The target is an acyl carrier protein from Azospirillum, or possibly one domain of it. Its site combines a helical face with an adjoining polar loop, and the binder is an antibody Fv. All structures and binding effects described here are predicted, and none has been measured.

Target sequence: MSRKEMVLGTVVCAIRAYLGNDSASLTGDTRLEEAFGIDSTEMVCIVVDLEKELGISLKGMKFSILQTPDDLVAAILDRMPTAVA

Starting design: VH: QVQLVQSGAEVKKPGSSVKVSCKAFGGTVSKYSISWVRQAPGQGLEWMGRIIPKKGKTNYAQKFQGRVTLIADKSTNTAYMELSSLRSEDTAVYYCAGINIYTVGNLKLIWGQGTMVTVSS VL: DIQMTQSPSSLSASVGDRVTITCRASQGIGRELAWYQQKPEKAPKSLIYAASNLQSGVPSRFSGSGSGTDFTLTISSLQPEDFATYYCQQSYRTPYTFGGGTKVEIK

Co-folded model of the target and the binder:
Amino acid sequence: MSRKEMVLGTVVCAIRAYLGNDSASLTGDTRLEEAFGIDSTEMVCIVVDLEKELGISLKGMKFSILQTPDDLVAAILDRMPTAVA
Amino acid sequence: QVQLVQSGAEVKKPGSSVKVSCKAFGGTVSKYSISWVRQAPGQGLEWMGRIIPKKGKTNYAQKFQGRVTLIADKSTNTAYMELSSLRSEDTAVYYCAGINIYTVGNLKLIWGQGTMVTVSS
Amino acid sequence: DIQMTQSPSSLSASVGDRVTITCRASQGIGRELAWYQQKPEKAPKSLIYAASNLQSGVPSRFSGSGSGTDFTLTISSLQPEDFATYYCQQSYRTPYTFGGGTKVEIK
């Protein structure tokens, strides 16, 4: 399982927890506002949960352009450190 | 594949409590949302509540609020449903059902085999 | 609570028939609807999730459609093993309520 796949799973878990919908139909390209009414303010709540789960900081992200789980994955991977040699 | 295995049939008197177990095999219970569903003889399926062990979150149907308690024990990889103040109307088969809340796309719902609880005087 | 009204409550059909079962939600639920098959004295079996997505291992003669409040399960060519009771369930908002069931009997 790739790092990207693991992060995507964590993202969908956080979204389901926010929605209170255990079986929410989510893929990487689901448009969250259109499908579930999640706006940029609500996205902050999801991001806070992801920071706790992943042990990272997402401070300084532009939440207004995060539309899909894939957008979150990309932002998270950009902020995750690469293993140090 | 995850399997959910439930405890055996029980016969109970009115006013007592029952605790049904649902043990996960081939996976960890904390990755799942565990719902409890019952079915009285000859009747349809009735959702009772669910627990999300990872998040410490429970929701109950109003009909069972105050009588049902859902518990997850990560150390034994087991979810429990306790129903108190039993009445004859609680005679039913009780199912646990789980869904992996990390699943992307293809959702898989896994059902336990069911536990018959009979309430009779 | 969201009420799920399922119809018909029972039906009789011949092998090879096209069978249609409907489920109506008391309020909009998007696509958050599942279909289950239950045979006597067995746990339910998942058929369809998210209104139209077929579970792995389920025969392609089963299909689901709908969104919002009106949903349909279709069996395109009924087989003897399809004799069962079918349930819909919404997963949009707790309590995740079931329809009353549809018993399918083979003539």

Numbering runs sequentially along each chain, without an antibody numbering scheme. At the start, heavy-chain CDR-H3 lies along the target's helix from Leu8 to Arg16, CDR-H2 reaches Ala17, Asp22 and Glu53, and light-chain CDR-L3 meets the loop around Asn21.

Q: What does heavy-chain Ile101Trp/Tyr102Pro do in CDR-H3?

A: The modelled interface deteriorates sharply. Ile101 rests against the target's Cys13 and bonds through its backbone to Arg16, while Tyr102 covers Gly9, Thr10 and Cys13 and hydrogen-bonds to Glu53. The variant cannot be placed reliably, and this step cannot separate added bulk from proline's backbone constraint.

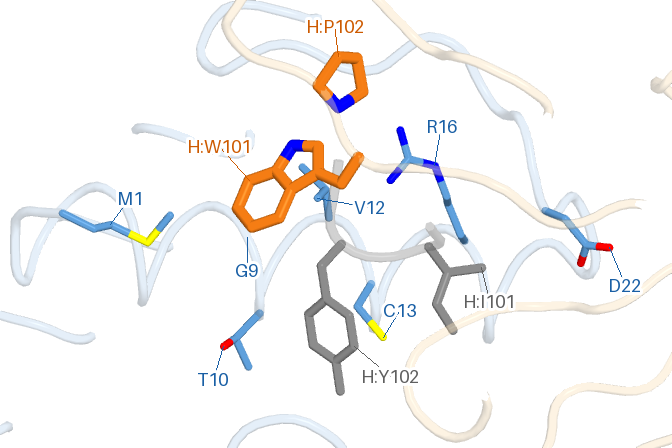
Heavy-chain Ile101Trp/Tyr102Pro laid onto the earlier pose, with old side chains gray, new ones orange and target residues, including Cys13 and Arg16, blue. Each close-up shows one of several predicted models, with close polar atoms joined by dashes; a bond that most other predictions lack is treated as absent in the text.

Q: How does heavy-chain Lys54Tyr fare in CDR-H2?

A: It comes out about level in the prediction. A salt bridge to the target's Glu53 gives way to a hydrogen bond and contact with Cys13 and Glu53, apparently an even trade. The starting design remains the running best.

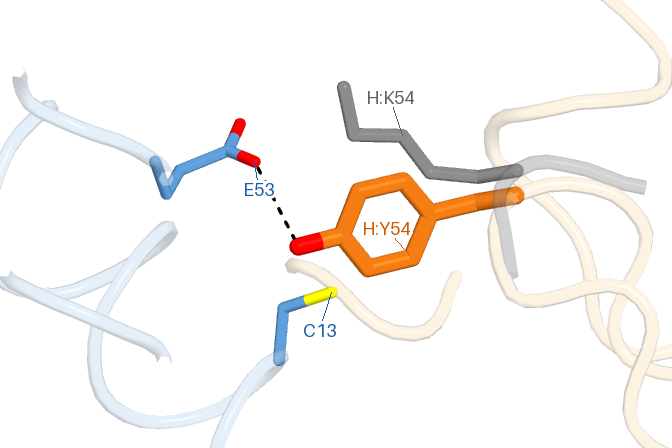
Heavy-chain Lys54Tyr beside target Cys13 and Glu53.

Q: What about heavy-chain Lys54Leu with light-chain Tyr96Gln?

A: This is a better predicted binder and becomes the running best. Leu54 has no lasting target contact, while Gln96, in CDR-L3, preserves tyrosine's hydrogen bond to the target's Gly20 backbone. Light-chain Glu32 gains a hydrogen bond to Asn21 and contact with Phe36. This step alone cannot credit either change.

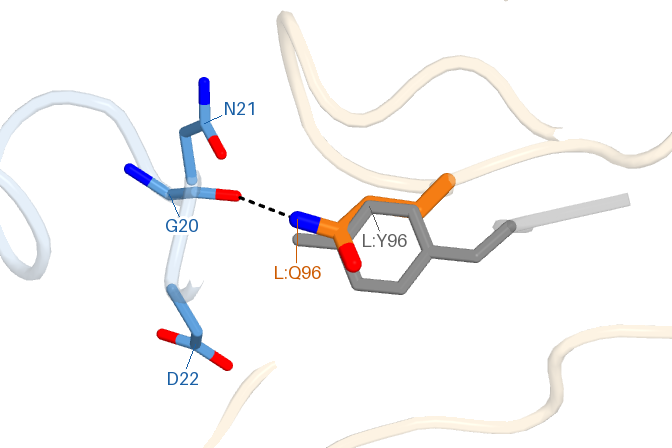
Light-chain Tyr96Gln beside target Gly20, Asn21 and Asp22.

Q: What follows from heavy-chain Tyr102Glu with light-chain Gln96Tyr?

A: The pair falls far behind in the prediction. It replaces both the ring lying on the target's helix and the glutamine bonded to Gly20, and no dependable binding arrangement emerges.

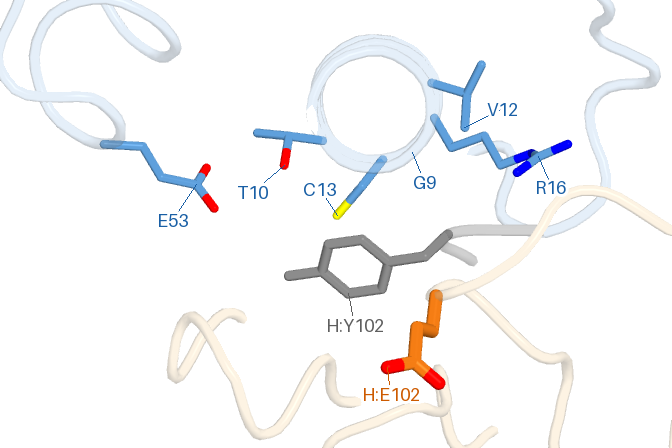
Heavy-chain Tyr102Glu laid onto the earlier pose, near target Gly9, Thr10, Cys13 and Glu53.

Q: And heavy-chain Tyr102Glu alone?

A: It is expected to reduce affinity, though less severely than the pair. Glu102 still touches the target's Cys13 but leaves Gly9 and Thr10, and heavy-chain Val104 loses Val12. Glutamate probably covers this helix less well than a flat ring, and its charge may be unwelcome near Glu53.

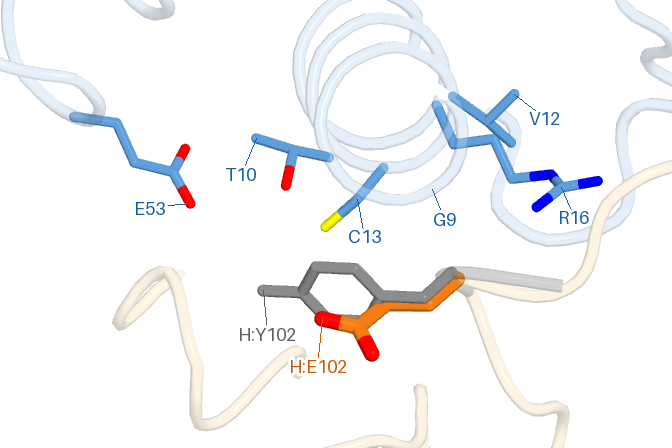
Heavy-chain Tyr102Glu near target Gly9, Thr10, Cys13 and Glu53.

Q: Further along CDR-H3, what does heavy-chain Gly105Leu/Leu107Asp bring?

A: A poorer predicted binder. Gly105's backbone hydrogen bond with the target's Leu26 disappears, and Leu105 only grazes Arg16. Asp107 gives up leucine's contacts with Arg16 and Ser23. Lost glycine flexibility or lost hydrophobic surface could each contribute.

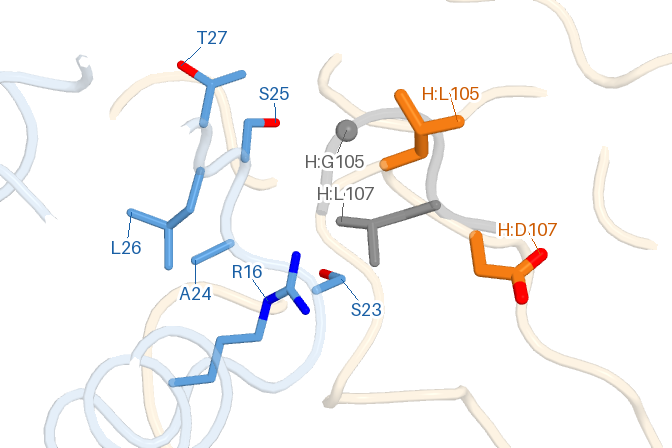
Heavy-chain Gly105Leu/Leu107Asp near target Arg16, Ser23 and Leu26.

Q: How does heavy-chain Arg50Gly with light-chain Glu32Asp compare?

A: The modelled interface deteriorates. Removing Arg50 from CDR-H2 removes a salt bridge to the target's Asp22. In CDR-L1, the shorter Asp32 still hydrogen-bonds to Asn21 but no longer reaches Phe36 or the Ser25 backbone. Either loss could account for the result.

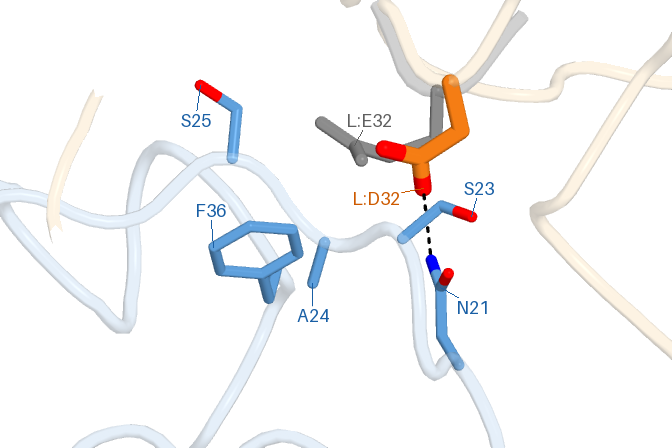
Light-chain Glu32Asp near target Asn21, Ser25 and Phe36.

Q: What happens with light-chain Gln96Tyr by itself?

A: It comes out behind in the prediction. Tyrosine now hydrogen-bonds to the target's Asp22 in place of Gly20, while light-chain Glu32 loses its bond to Asn21 and heavy-chain Lys57 its bond to Ala17. This isolates a preference for glutamine, perhaps because the slimmer side chain lets its neighbours settle against the target.

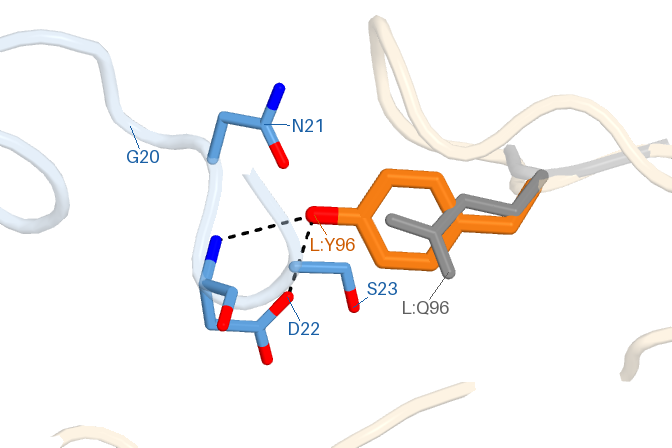
Light-chain Gln96Tyr, with the old binder laid onto the new pose, near target Gly20 and Asp22.

Q: What is the effect of light-chain Glu32Tyr?

A: It is expected to hurt greatly. The ring keeps contact with the target's Phe36, but glutamate's hydrogen bonds to Asn21 and the Ser25 backbone vanish. This polar loop seems to suit a flexible hydrogen-bond acceptor better than an aromatic ring.

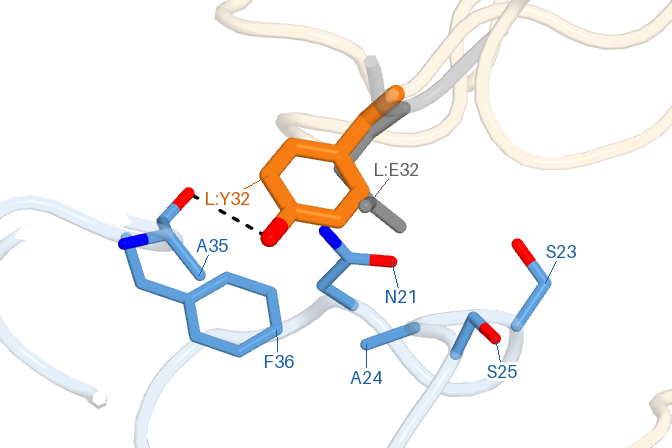
Light-chain Glu32Tyr near target Asn21, Ser25 and Phe36.

Q: How about heavy-chain Lys57Phe with light-chain Ser91His?

A: The result is a poorer predicted binder. Phe57, in CDR-H2, touches the target's Ala17 but cannot reproduce lysine's hydrogen bond to that backbone. His91, in CDR-L3, keeps the backbone bond to Asn21 and now bonds to Ser23's backbone. The contacts do not settle which change is responsible.

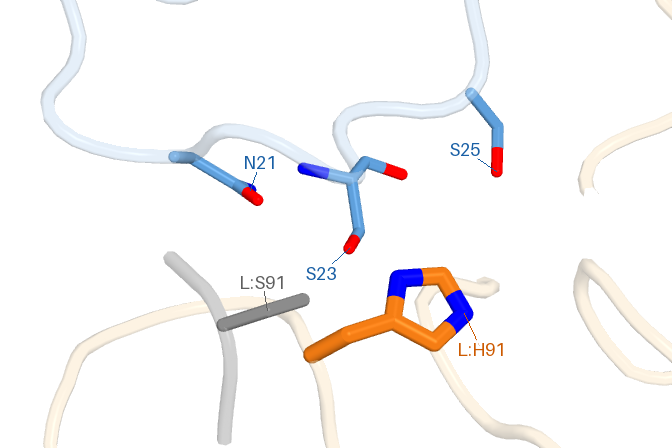
Light-chain Ser91His near target Asn21, Ser23 and Ser25.

Q: What does heavy-chain Pro53Leu/Lys55Tyr do in CDR-H2?

A: The pair is expected to reduce affinity. Neither residue at position 53 holds a target contact. Tyr55 adds the target's Ala14 to lysine's contacts with Cys13 and Ala17, and trades the Glu53 salt bridge for a hydrogen bond. Heavy-chain Ser33 and Arg50 lose their bonds to Asp22, possibly because CDR-H2 shifts.

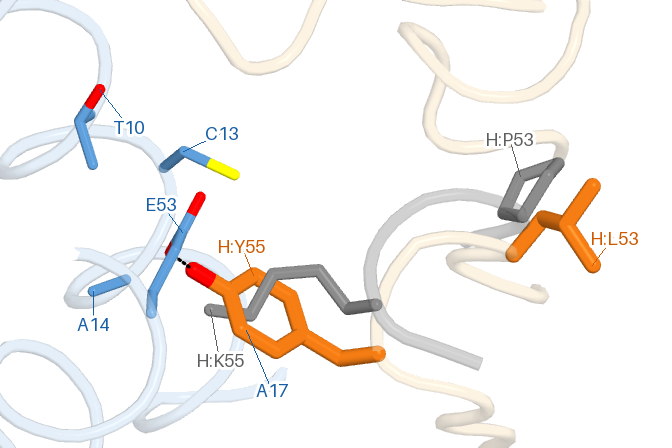
Heavy-chain Pro53Leu/Lys55Tyr near target Cys13, Ala14, Ala17 and Glu53.

Q: How does heavy-chain Asn100Ser fare in CDR-H3?

A: It comes out behind in the prediction. Asparagine and serine alike only brush the target's Arg16, so the contacts offer no explanation. Asparagine may help shape its own loop.

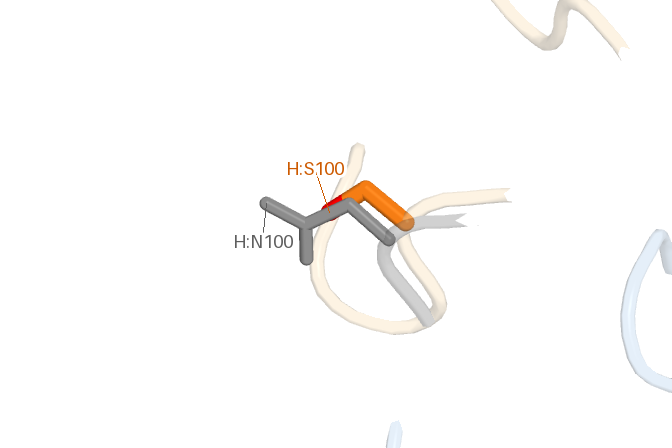
Heavy-chain Asn100Ser, with no target residue close enough to be drawn.

Q: And heavy-chain Thr103Pro, in the same loop?

A: The modelled interface deteriorates severely. The backbone hydrogen bond to the target's Arg16 survives, so again the contacts do not explain the outcome. Proline might strain the loop, or threonine's hydroxyl might be missed.

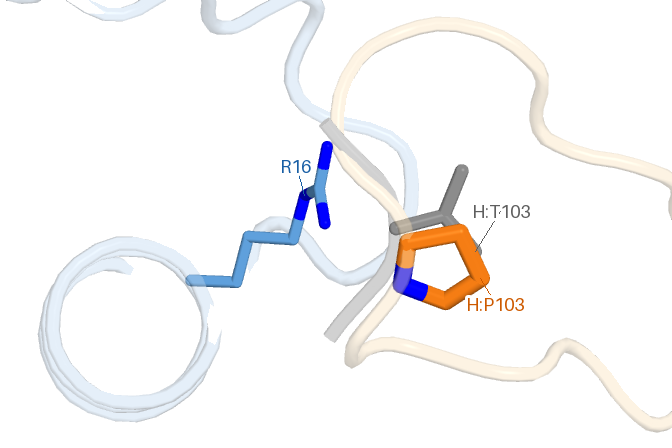
Heavy-chain Thr103Pro beside target Arg16.

Q: What comes of heavy-chain Leu54Lys?

A: Restoring lysine is expected to enhance affinity, and this becomes the running best. Leucine has no stable partner, whereas lysine just reaches the target's Glu53. Since tyrosine matched lysine earlier, a side chain able to pair with that acid seems preferred. The earlier joint gain therefore probably came from light-chain Gln96.

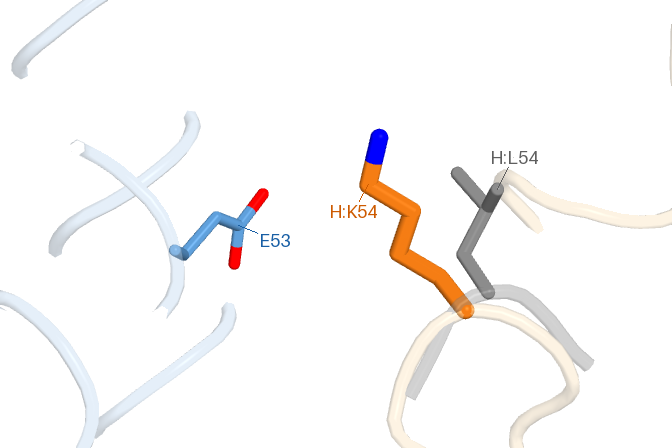
Heavy-chain Leu54Lys beside target Glu53.

Q: What about heavy-chain Tyr102Ile with light-chain Arg93Asn?

A: Together they are expected to hurt. Ile102 retains the target's Gly9 but loses Thr10, Cys13 and the hydrogen bond to Glu53. Position 93, in CDR-L3, hardly meets Gly20 with either side chain. The missing ring is the likelier cause, consistent with the glutamate result, though it is not isolated here.

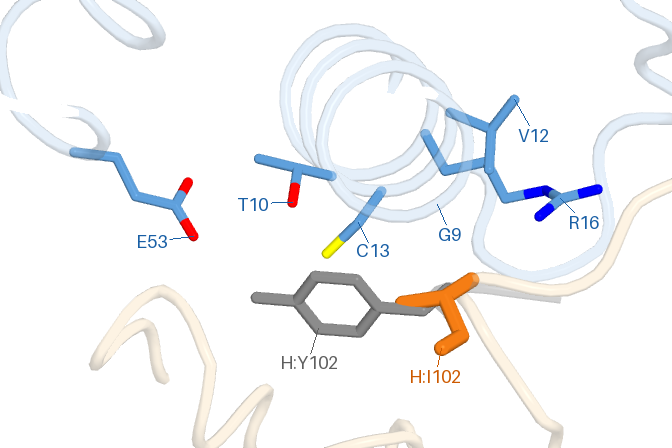
Heavy-chain Tyr102Ile near target Gly9, Thr10, Cys13 and Glu53.

Q: How does heavy-chain Lys55Asn/Ile101Trp compare?

A: It comes out ahead in the prediction and becomes the running best. Asn55 gives up contact with the target's Ala17 and salt bridges to Asp49 and Glu53. Trp101 keeps isoleucine's contacts, spreads across Arg16, Ala17 and Asn21, and adds hydrogen bonds to Asp22 and the Cys13 backbone. Heavy-chain Ser33 and Arg50 release Asp22, with Arg50 turning to Gly20.

The broad indole and its hydrogen-bond donor plausibly suit this junction of helix and loop, although neither change is tested alone. Its fit here also casts suspicion on Pro102 in the first step.

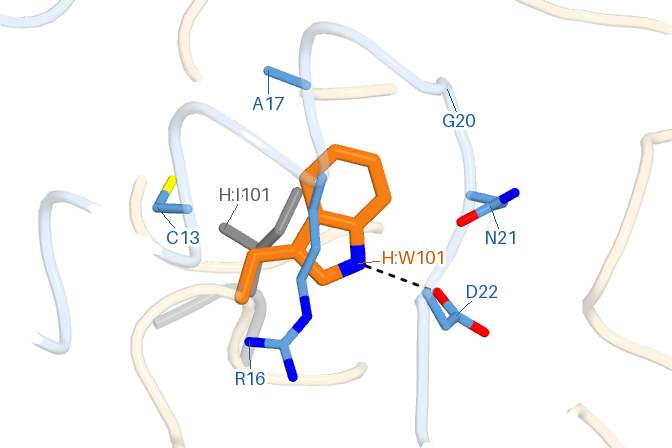
Heavy-chain Ile101Trp among target Cys13, Arg16, Ala17, Asn21 and Asp22.

Q: What does heavy-chain Val104Phe do in CDR-H3?

A: It gives a much poorer predicted binder. Valine nestles against the target's Leu8 and Val12, whereas the phenylalanine variant has no trustworthy placement. This hydrophobic patch probably lacks room for a ring.

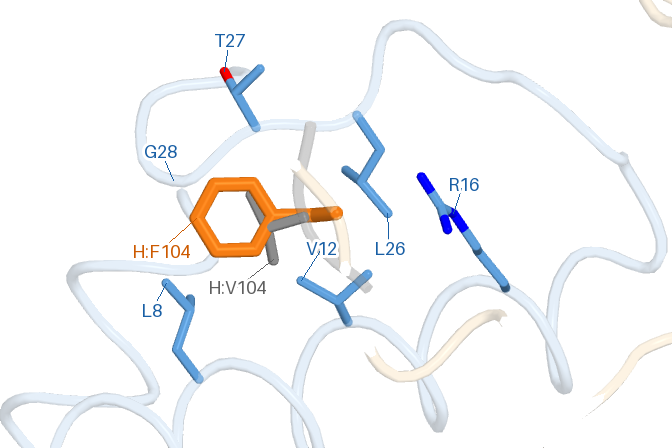
Heavy-chain Val104Phe near target Leu8, Val12 and Arg16.

Q: And heavy-chain Leu107Phe?

A: Predicted affinity is essentially unchanged, and the running best stays. Phenylalanine keeps leucine's contacts with the target's Asp22 and Ala24 and adds Arg16, while heavy-chain Ile99 loses Asp22. The gain and loss may cancel.

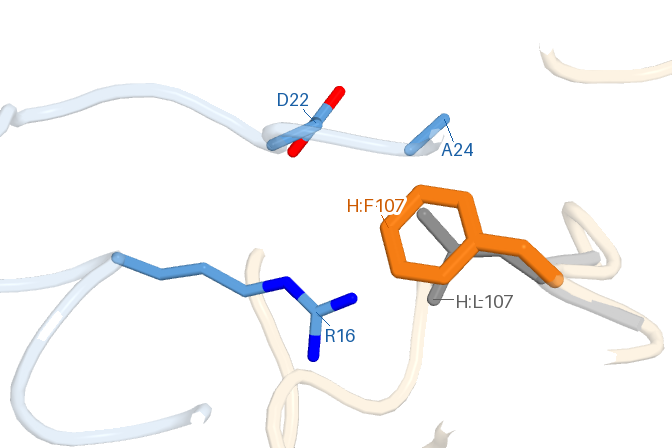
Heavy-chain Leu107Phe near target Arg16, Asp22 and Ala24.

The best design overall carries heavy-chain Lys55Asn/Ile101Trp and light-chain Tyr96Gln, with heavy-chain Lys54 restored. It is a far better predicted binder than the start, and its interface is modelled with confidence.

Final design: VH: QVQLVQSGAEVKKPGSSVKVSCKAFGGTVSKYSISWVRQAPGQGLEWMGRIIPKNGKTNYAQKFQGRVTLIADKSTNTAYMELSSLRSEDTAVYYCAGINWYTVGNLKLIWGQGTMVTVSS VL: DIQMTQSPSSLSASVGDRVTITCRASQGIGRELAWYQQKPEKAPKSLIYAASNLQSGVPSRFSGSGSGTDFTLTISSLQPEDFATYYCQQSYRTPQTFGGGTKVEIK

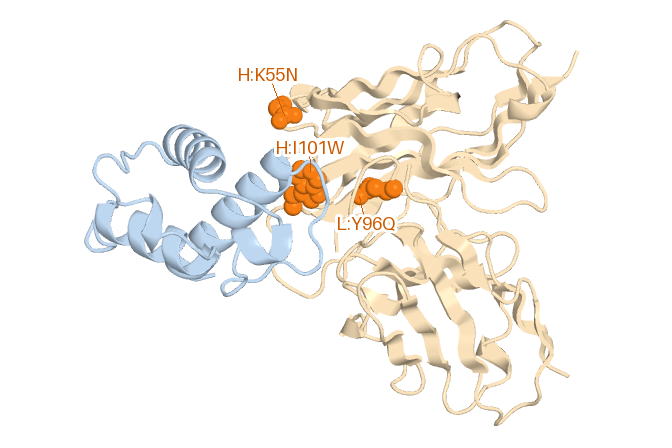
The final complex, with the target pale blue, the binder pale orange and side chains that differ from the start as orange spheres.

The predictions favor a heavy-chain CDR-H3 fitted closely to the target's helix: tyrosine at 102 covering Gly9, Thr10 and Cys13, threonine at 103 with its backbone bonded to Arg16, and a small hydrophobic valine at 104 against Leu8 and Val12. Tryptophan at 101, introduced together with Asn55, spans the helix and Asp22. Heavy-chain position 107 accepts leucine or phenylalanine, and 54 does best with a partner for Glu53.

Against the target's loop, they favor flexible polar light-chain residues: Glu32, which ends up bonding to Ala24 and Ser25, and Gln96, which ends up bonding to Asp22. They argue against tyrosine at either position, and in the heavy chain against proline at 103, a bulky ring at 104, serine in place of Asn100, and removing the ring at 102.